# Supplementary Note: Stepwise mutation of a nanobody against a VOC family protein from *Bdellovibrio*

Target, VOC family protein: MDFIGHISFSVSDFQKSLAFYDAVLGELGHQRMYTAASGAGWGRSVGREFFEIKKRVEKASAPSEGFHLAFHANKKEEVHRFYEQALKHGGRDNGAPGPRPDYGTDYYAAFVIDPDGYELEVKLFV

Starting nanobody: QVQLVETGGGLVQAGGSLRLSCAASGSISSVDGMGWFRQAPGKEREFVATIYVSDGDPYYADSVKGRFTISRDNGKNMVYLQMHSLKPEDTAIYYCAAIRPRSRGSRGSKYYWGQGTQVTVSS

A model of the two together, with the target as the first chain:
Amino acid sequence: MDFIGHISFSVSDFQKSLAFYDAVLGELGHQRMYTAASGAGWGRSVGREFFEIKKRVEKASAPSEGFHLAFHANKKEEVHRFYEQALKHGGRDNGAPGPRPDYGTDYYAAFVIDPDGYELEVKLFV
Amino acid sequence: QVQLVETGGGLVQAGGSLRLSCAASGSISSVDGMGWFRQAPGKEREFVATIYVSDGDPYYADSVKGRFTISRDNGKNMVYLQMHSLKPEDTAIYYCAAIRPRSRGSRGSKYYWGQGTQVTVSS
């Protein structure tokens, strides 16, 4: 049972963010479970969505420096595929896949920025 | 204070091979790894390959997997990119990168960059 129930981001271009999160979360085994006029959610089953986006009436803005969301991966290949899919769907590089010894000798991660400027990480303990 | 110098770029026909070299100097003992990125005209700089100090397994972008090989010499101050089966879409400026540690919520670039070397693949 996860401690955090869900997280929701406001997004500026809903269709672009739908495609982005379908691609990156799909590589981690999470599917879009619902799509509404003003929002969508991903998870492994309906009613168990852990991540949502919401269409803003106004332009979305990412949080101040220091905000960061890390997703769990199960293997190094998922970290690489998440990174590649992010870059293909309007994200930007923020740290190529690889070990991060300052976080721990078993820490393996990649870092990207989503289309609205949200800083994302995907990580694995190897 | 890391300096990176790429060599080995040039003009090659499709299907050909090139080997890029990157010499690193300066405060290189603290970097997490080395890698290659490339930038085609009108596109953003994209990941090609990395090799980290603590993990010897190289990692590649899907577009180059099976065709490119990243390696480092026993001195750890050189990194190479061996490119085979080159395609016109591989045409780009190739940048060597040294990967900075992420021990802090640091601002600014996550890499030290070289000046780049041009690779042109003609059809």
């Amino acid at each position: 049972m996860d401690f955090i129930g869900h997280i929701s981001f406001s997004v500026s271009d809903f269709q672009k963010s739908l495609a982005f999160y379908d691609a990156v979360l799909g590589e981690l085994g999470h599917q879009r479970m619902y799509t509404a006029a003003s929002g969508a959610g991903w998870g492994r089953s309906v009613g168990r969505e852990f991540f949502e986006i919401k269409k803003r009436v106004e332009k979305a803005s990412a949080p101040s420096e220091g905000f960061h969301l890390a997703f769990h991966a199960n293997k190094k290949e998922e970290v690489h595929r998440f990174y590649e899919q992010a870059l293909k769907h309007g994200g930007r590089d923020n740290g190529a896949p690889g070990p991060r010894p300052d976080y721990g000798t078993d820490y393996y991660a990649a870092f990207v920025i989503d289309p609205d400027g949200y800083e994302l990480e995907v990580k694995l303990f190897v | 204070q890391v300096q990176l110098v790429e060599t080995g770029g040039g003009l090659v026909q499709a299907g050909g091979s090139l080997r890029l070299s990157c010499a690193a100097s300066g405060s290189i003992s603290s970097v997490d790894g080395m890698g290659w990125f490339r930038q085609a005209p009108g596109k953003e700089r994209e990941f090609v390959a990395t090799i980290y100090v603590s993990d010897g397994d190289p990692y590649y972008a899907d577009s180059v997997k099976g065709r490119f090989t990243i390696s480092r010499d026993n001195g750890k101050n050189m990194v190479y990119l061996q490119m085979h089966s080159l395609k016109p879409e591989d045409t780009a400026i190739y940048y060597c990168a040294a990967i900075r540690p992420r021990s802090r919520g640091s601002r600014g670039s996550k890499y030290y960059w070289g000046q780049g070397t041009q690779v042109t693949v003609s059809s």

No binding was measured: both the structures of the complexes and the verdicts on binding came from computation, the verdicts resting on how favorable each modelled interface looked.

## Step 1: Y59F

The Y59F form of the nanobody was predicted to grip the target more tightly than the starting sequence, and the mutation was carried forward. Position 59 lies in CDR2 (binder and target residues are both numbered sequentially along the chains shown). The binder's Tyr59 had packed against His80 of the target without using its hydroxyl in any modelled hydrogen bond. Phe59 kept that contact and added one with the target's Pro97. A plausible reason is that a purely hydrophobic ring suited this surface better than one carrying an unpaired polar group.

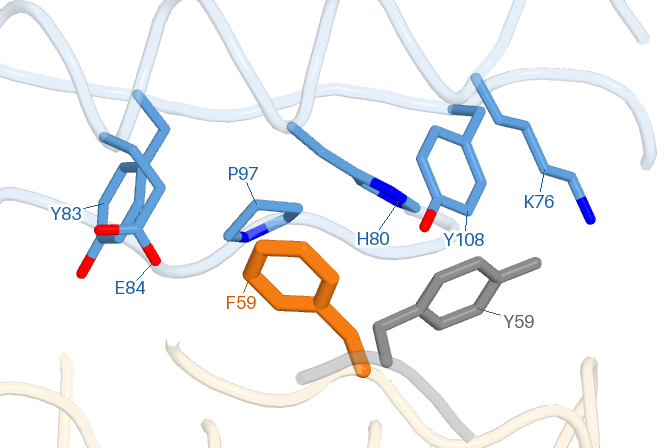
Close-up of Y59F, with the old side chain in gray, the new one in orange and target residues Lys76, His80, Tyr83, Glu84, Pro97 and Tyr108 in blue. Dashes in these pictures mark polar contacts in a single prediction; the text follows the consensus of the predictions, so the two can differ.

## Step 2: Y52F

Here Y52F was predicted to raise binding, and Phe52 joined Phe59 in the parent sequence. Position 52 is also in CDR2. Tyr52 had lain against the target loop Pro97, Gly98, Pro99 and Arg100, with hydrogen bonds to Arg100 and to the backbone of Ala96. Phe52 lost both hydrogen bonds but kept all four packing contacts. The gain suggests that the aromatic packing mattered more here than the hydroxyl, perhaps because the proline-rich loop favors a hydrophobic partner.

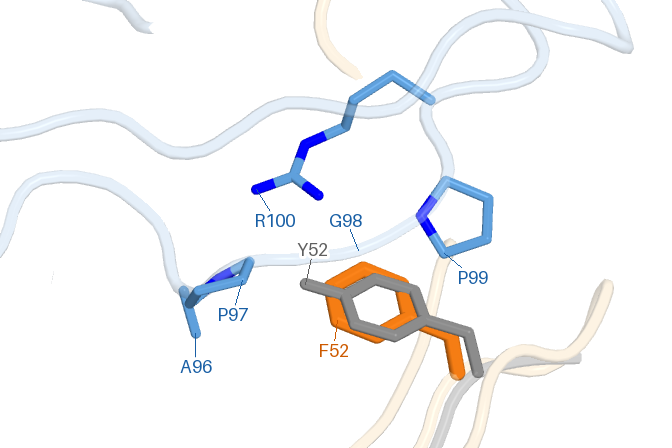
Close-up of Y52F with target residues Ala96, Pro97, Gly98, Pro99 and Arg100.

## Step 3: S109V

Relative to the parent sequence, S109V was predicted to weaken the association with the target, so Ser109 was retained. This CDR3 residue had made no lasting contact with the target. Val109 gained several: a hydrogen bond between its backbone and that of the target's Asn94, and packing against Gly95 and Phe111. Elsewhere, the binder's Arg107 stopped packing against the target's Glu65. That loss may have contributed, but the contacts as a whole do not account for the result.

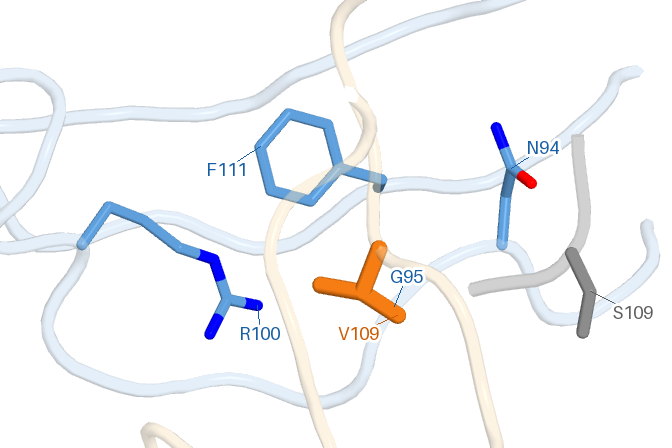
Close-up of S109V, the old binder laid onto the new pose, with target residues Asn94, Gly95, Arg100 and Phe111.

## Step 4: Y111F

The interface with the target after Y111F was predicted to be far less stable, and Tyr111 was kept. In the parent sequence this CDR3 tyrosine packed against the target's Asp93 and formed hydrogen bonds both to Asp93 and to the backbone of Ala96. The variant could not be placed reliably, so its own contacts cannot be read. Phenylalanine differs from tyrosine only in lacking the hydroxyl, so the likely cause was the loss of side-chain hydrogen bonding. The same exchange had been favorable at positions 52 and 59, which shows how much the surroundings matter.

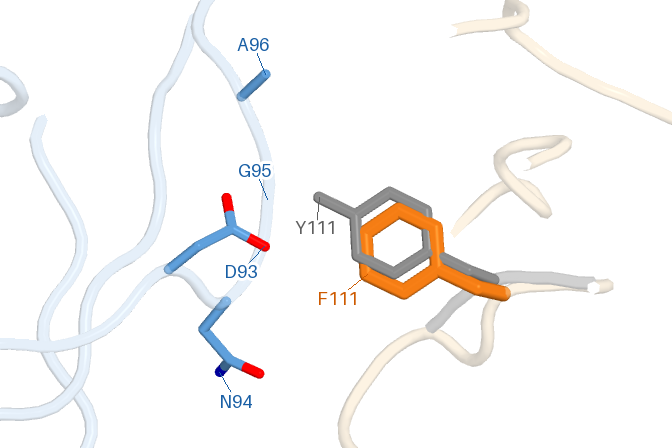
Close-up of Y111F, the variant laid onto the earlier design's pose, with target residues Asp93, Asn94, Gly95 and Ala96.

## Step 5: G56W, R102F, S103M and G108N

The model indicated that G56W, R102F, S103M and G108N together weakened the interface with the target, and none was carried forward. In CDR2, Trp56 gained packing against the target's Lys76, Pro99 and Tyr108, where Gly56 had made no lasting contact. In CDR3, Arg102 had formed a hydrogen bond to the backbone of Asn94 and packed against Tyr103 and Phe111; Phe102 kept only Tyr103. Met103 and Asn108 lost the marginal contacts of Ser103 and Gly108. A new salt bridge joined the binder's Glu44 to the target's Arg92. Losing the polar reach of Arg102 may have outweighed these gains, but the four mutations were not separated.

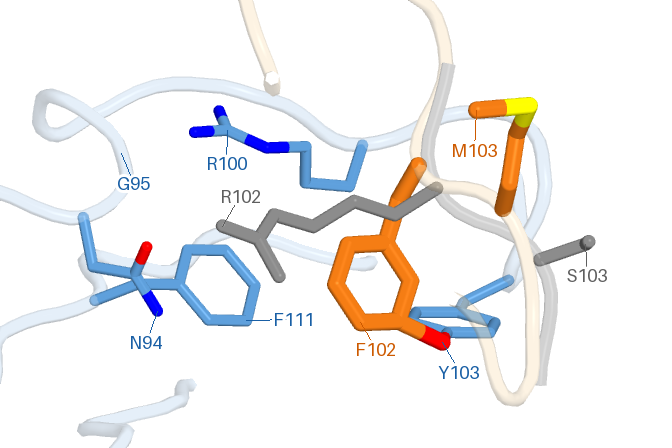
Close-up of R102F and S103M with target residues Asn94, Gly95, Arg100, Tyr103 and Phe111.

## Step 6: F52D and S54A

The form of the binder carrying F52D and S54A was predicted to grip the target far less tightly, and the parent sequence stood. Phe52 had covered the Pro97 to Arg100 loop of the target, while Ser54, also in CDR2, had only grazed Pro99 and Pro101. No dependable placement was obtained for the pair. A small, charged aspartate cannot supply the hydrophobic packing of a phenylalanine, which probably hurt, although the share due to S54A is unknown.

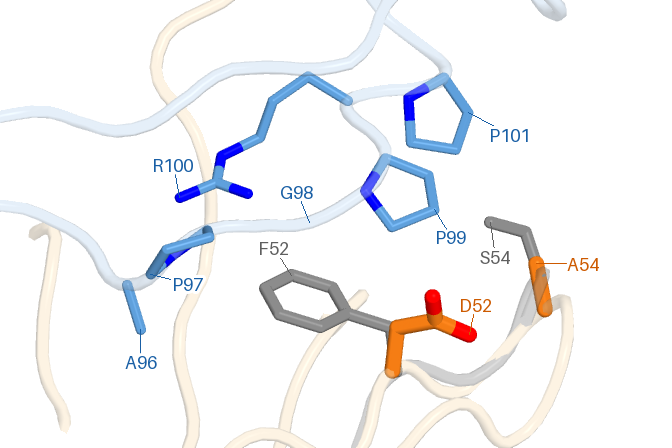
Close-up of F52D and S54A, the variant laid onto the earlier design's pose, with target residues Ala96, Pro97, Gly98, Pro99, Arg100 and Pro101.

## Step 7: G56L and F59V

Here G56L and F59V together were predicted to lower binding greatly, and both were dropped. By this stage Phe59 packed against His80, Tyr83, Glu84 and Pro97 of the target, a wider footprint than in the first step. Gly56 still had no lasting contact. The modelled position of the double variant was too uncertain to interpret. Valine is smaller than phenylalanine and has no ring, so it may have left part of this surface uncovered; the leucine at 56 could equally have been at fault.

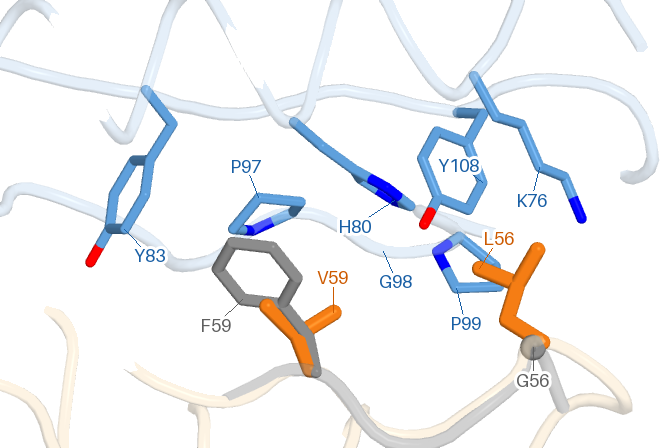
Close-up of F59V and G56L, the variant laid onto the earlier design's pose, with target residues Lys76, His80, Tyr83, Pro97, Gly98, Pro99 and Tyr108.

## Step 8: F59R

Relative to the parent sequence, F59R was predicted to weaken the association with the target greatly, and Phe59 stayed. This mutation tested position 59 alone. Arginine is long enough to reach across a surface, and the target's Glu84 offered a nearby negative charge, yet the model found no trustworthy placement. The likeliest reading is that a charged, non-aromatic side chain could not replace the ring among His80, Tyr83 and Pro97.

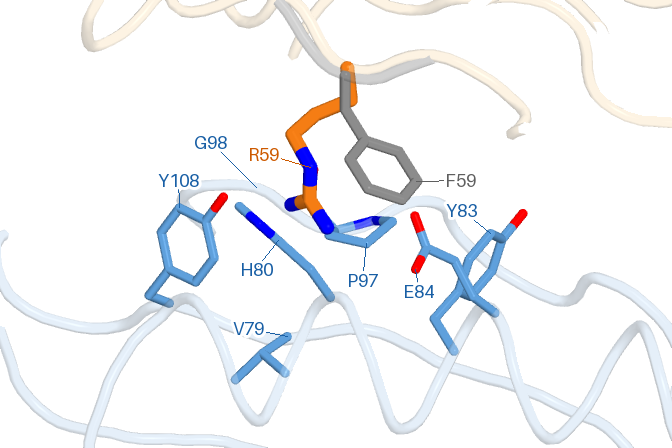
Close-up of F59R, the variant laid onto the earlier design's pose, with target residues Val79, His80, Tyr83, Glu84, Pro97, Gly98 and Tyr108.

## Step 9: G56V

The interface with the target after G56V was predicted to be far less stable, and Gly56 was retained. Because Gly56 had made no lasting contact with the target, no lost interaction explains the result, and the variant's own pose was too unsure to help. One possibility is that CDR2 had little room for a side chain at this point. The result also means that G56L could have done much of the harm when it was paired with F59V.

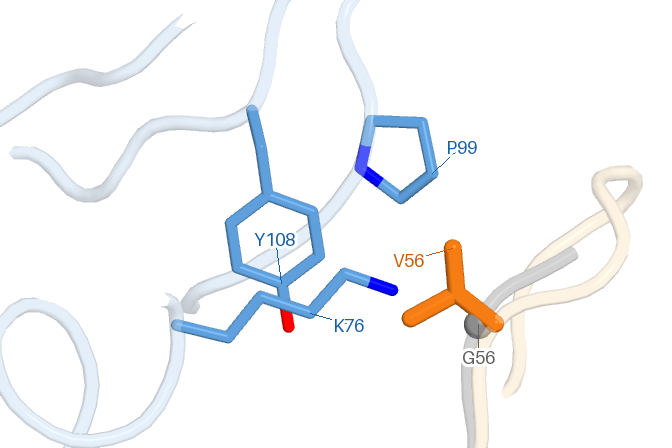
Close-up of G56V, the variant laid onto the earlier design's pose, with target residues Lys76, Pro99 and Tyr108.

## Step 10: F52K

The model indicated that F52K greatly weakened the interface with the target, and Phe52 was kept. Here position 52 was changed on its own. The parent's ring packed against Pro97, Gly98, Pro99 and Arg100 of the target; with lysine, the complex could not be modelled with any certainty. Lysine is flexible and charged, so it was probably a poor substitute for a flat hydrophobic ring against this loop.

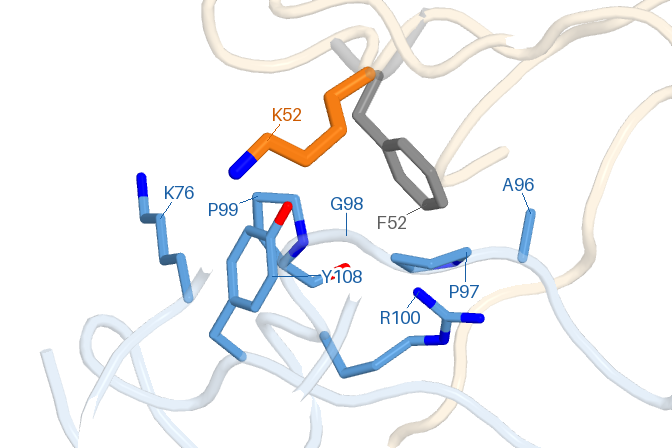
Close-up of F52K, the variant laid onto the earlier design's pose, with target residues Lys76, Ala96, Pro97, Gly98, Pro99, Arg100 and Tyr108.

## Step 11: D32F, F52M, S54A and K110L

The form of the binder with D32F, F52M, S54A and K110L was predicted to grip the target far less tightly, and all four mutations were discarded. Asp32 in CDR1 had lightly touched Arg100 and Pro101 of the target, Ser54 had touched Pro99 and Pro101, and Lys110 in CDR3 had touched Asn94. Only Phe52 had packed firmly. No reliable contacts emerged for the variant. Methionine is hydrophobic but not aromatic, so the lost ring is a reasonable suspect, though the combination cannot prove it.

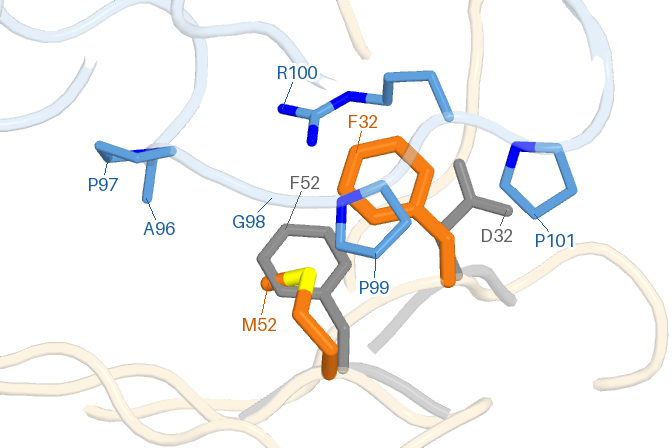
Close-up of F52M and D32F, the variant laid onto the earlier design's pose, with target residues Ala96, Pro97, Gly98, Pro99, Arg100 and Pro101.

## Step 12: S54L and R102E

Here S54L and R102E together were predicted to lower binding greatly, and the parent sequence was unchanged. Arg102 had held the backbone of the target's Asn94 through a hydrogen bond and packed against Tyr103 and Phe111, despite sitting near the like-charged Arg100. Glutamate reverses the charge and is shorter, so it may not have been able to maintain those contacts. The pose was unresolved, however, and the bulkier Leu54 may also have interfered.

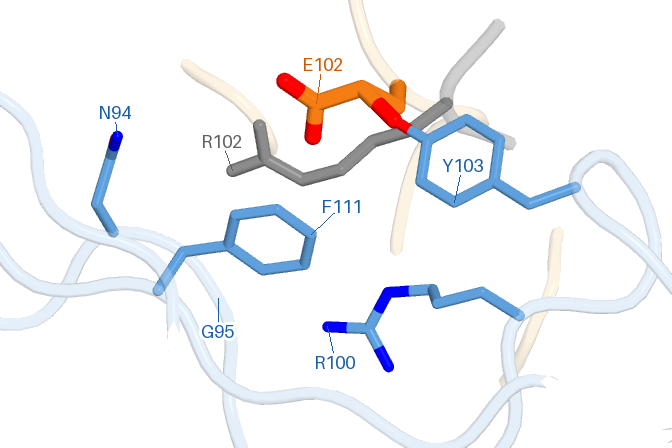
Close-up of R102E with target residues Asn94, Gly95, Arg100, Tyr103 and Phe111.

## Step 13: F59A

Relative to the parent sequence, F59A was predicted to weaken the association with the target greatly, and Phe59 was kept again. Alanine removes nearly all of the side chain that had packed against the target's His80, Tyr83, Glu84 and Pro97. The model could not settle on a position for the variant. Since this was a single mutation, the result points to the lost aromatic bulk as the probable cause.

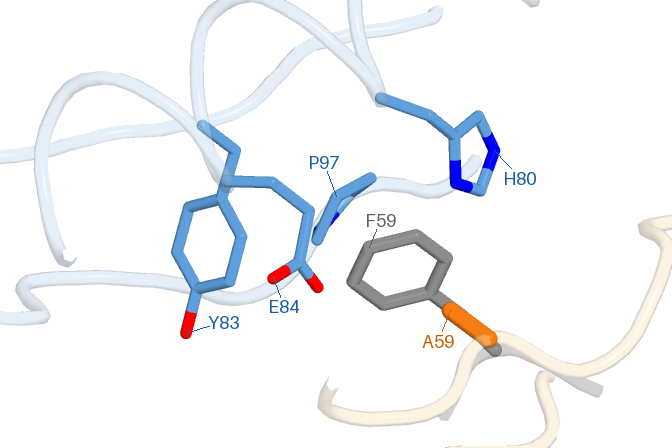
Close-up of F59A with target residues His80, Tyr83, Glu84 and Pro97.

## Step 14: F52N and S103G

The interface with the target after F52N and S103G was predicted to be less stable, and neither mutation was carried forward. The binder settled in a different pose, in which Asn52 packed against the target's Ala37 instead of the Pro97 to Arg100 loop. Gly103 lost the slight touch that Ser103 had made with Tyr103. Asparagine is small and polar, so it may have been unable to hold the binder against the proline-rich loop, although S103G was changed at the same time.

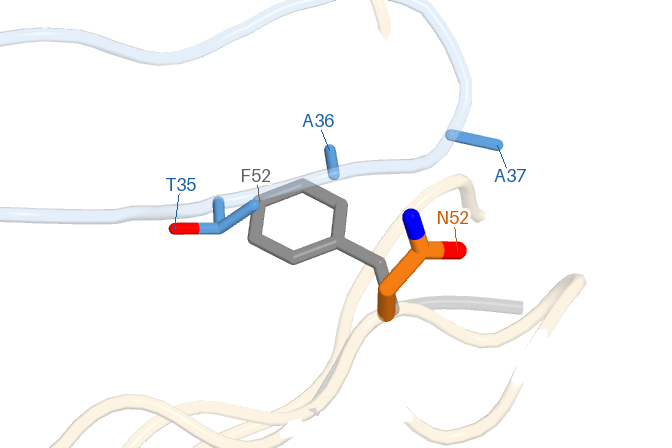
Close-up of F52N, the old binder laid onto the new pose, with target residues Thr35, Ala36 and Ala37.

## Step 15: D32Y, I99E, R107T and G108K

The model indicated that D32Y, I99E, R107T and G108K together greatly strengthened the interface with the target, and all four entered the parent sequence. Tyr32 packed against the target's Arg100, Pro101 and Asp102 and formed a hydrogen bond to Asp102, where Asp32 had made only slight contact. In CDR3, Glu99 formed a salt bridge with Arg100; Ile99 had made no lasting contact. Thr107 exchanged Arg107's salt bridge with Glu65 for a hydrogen bond, and Lys108 made no lasting contact. Tyr111 lost its hydrogen bond to the backbone of Ala96. The opposite charge placed against Arg100 probably helped, but no single mutation can be credited.

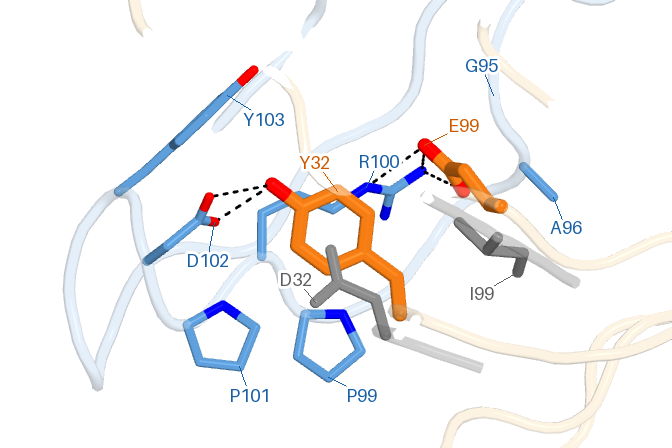
Close-up of D32Y and I99E with target residues Gly95, Ala96, Pro99, Arg100, Pro101, Asp102 and Tyr103.

## Step 16: F59Y, T107R, K110S and Y111K

The form of the binder with F59Y, T107R, K110S and Y111K was predicted to grip the target far less tightly, and all four mutations were rejected. Two of them, F59Y and T107R, restored starting residues. The parent's Phe59 covered His80, Tyr83, Glu84 and Pro97, Thr107 contacted Glu65, Lys110 packed against Asn94, and Tyr111 kept its hydrogen bond to Asp93. None of the replacements could be placed dependably. Losing Tyr111 may have been costly, as lysine has no aromatic ring, but the mutations were not tested apart.

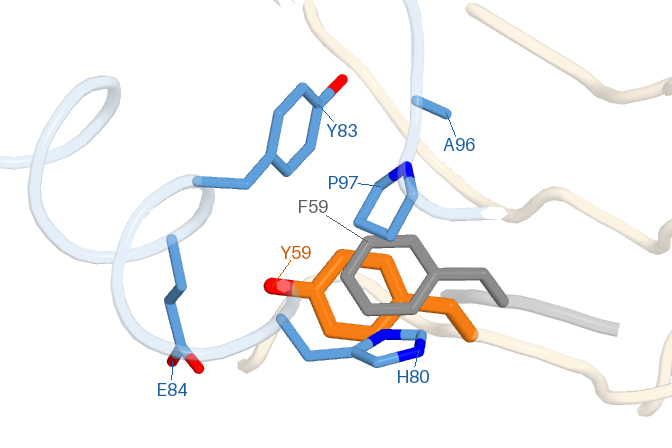
Close-up of F59Y with target residues His80, Tyr83, Glu84, Ala96 and Pro97.

## Step 17: M34F and S109V

Here M34F and S109V together were predicted to raise binding, and both were carried forward. Position 34, in CDR1, made no lasting contact with the target before or after. Val109 packed against Asn94 and formed a hydrogen bond to it through its backbone. Elsewhere, Thr50 packed against Ala96, Asp57 formed a salt bridge with Lys76, and Ser106 formed a hydrogen bond to Glu65. S109V alone had been unfavorable in an earlier parent sequence. Either the changed surroundings or M34F could account for the difference, and the contacts do not decide between them.

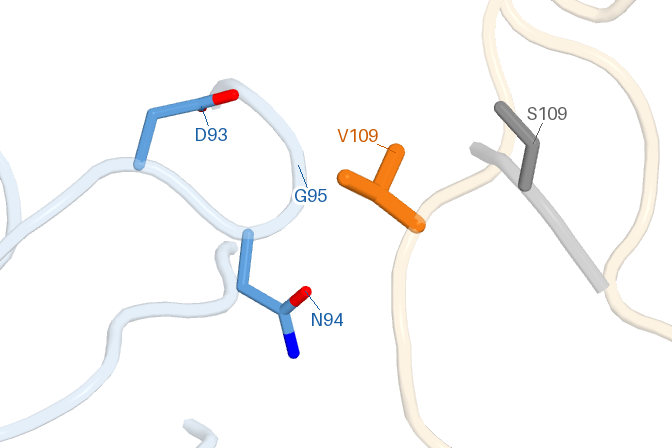
Close-up of S109V, the old binder laid onto the new pose, with target residues Asp93, Asn94 and Gly95.

## Final sequence

The last parent sequence was the best overall, with predicted binding far better than that of the starting nanobody. It carried D32Y, M34F, Y52F, Y59F, I99E, R107T, G108K and S109V.

Final nanobody: QVQLVETGGGLVQAGGSLRLSCAASGSISSVYGFGWFRQAPGKEREFVATIFVSDGDPFYADSVKGRFTISRDNGKNMVYLQMHSLKPEDTAIYYCAAERPRSRGSTKVKYYWGQGTQVTVSS

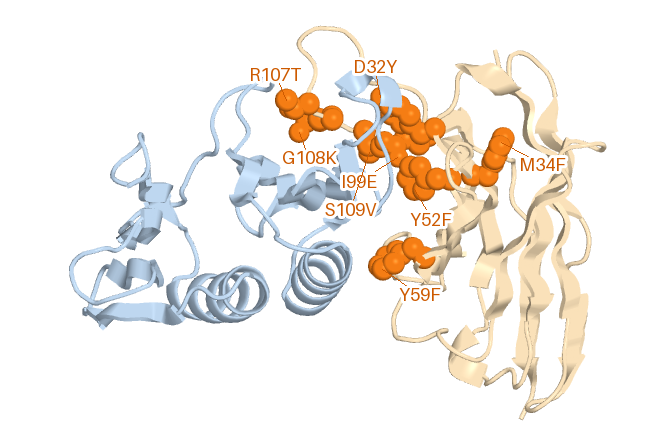
The whole final complex, with the target in pale blue, the binder in pale orange and the side chains that differ from the start shown as orange spheres.

## What this target wants from a binder

The predictions favor phenylalanine at binder positions 52 and 59. Phe52 covers the target's Pro97 to Arg100 loop, and Phe59 packs against His80, Tyr83, Glu84 and Pro97. Tyrosine was less favorable at each when exchanged singly, and lysine at 52 and arginine or alanine at 59 were far worse. Other replacements there also fared badly, but only in combinations.

Position 111 favors tyrosine, with its hydrogen bond to Asp93; removing the hydroxyl alone was severely unfavorable. Position 56 is best left as glycine: valine alone was far worse, although glycine itself touches nothing. Arginine at 102 appears useful for reaching the backbone of Asn94, but its replacements were never tested alone.

Around the target's Arg100 to Asp102, the predictions favor an aromatic residue with a hydroxyl at 32 and a negative charge at 99, with the caveat that these arrived together, alongside Thr107 and Lys108. Valine at 109 depends on context: it was unfavorable alone, then favorable with M34F in a later sequence. The main things to avoid are charged or small side chains where the two phenylalanines sit, and any side chain at position 56.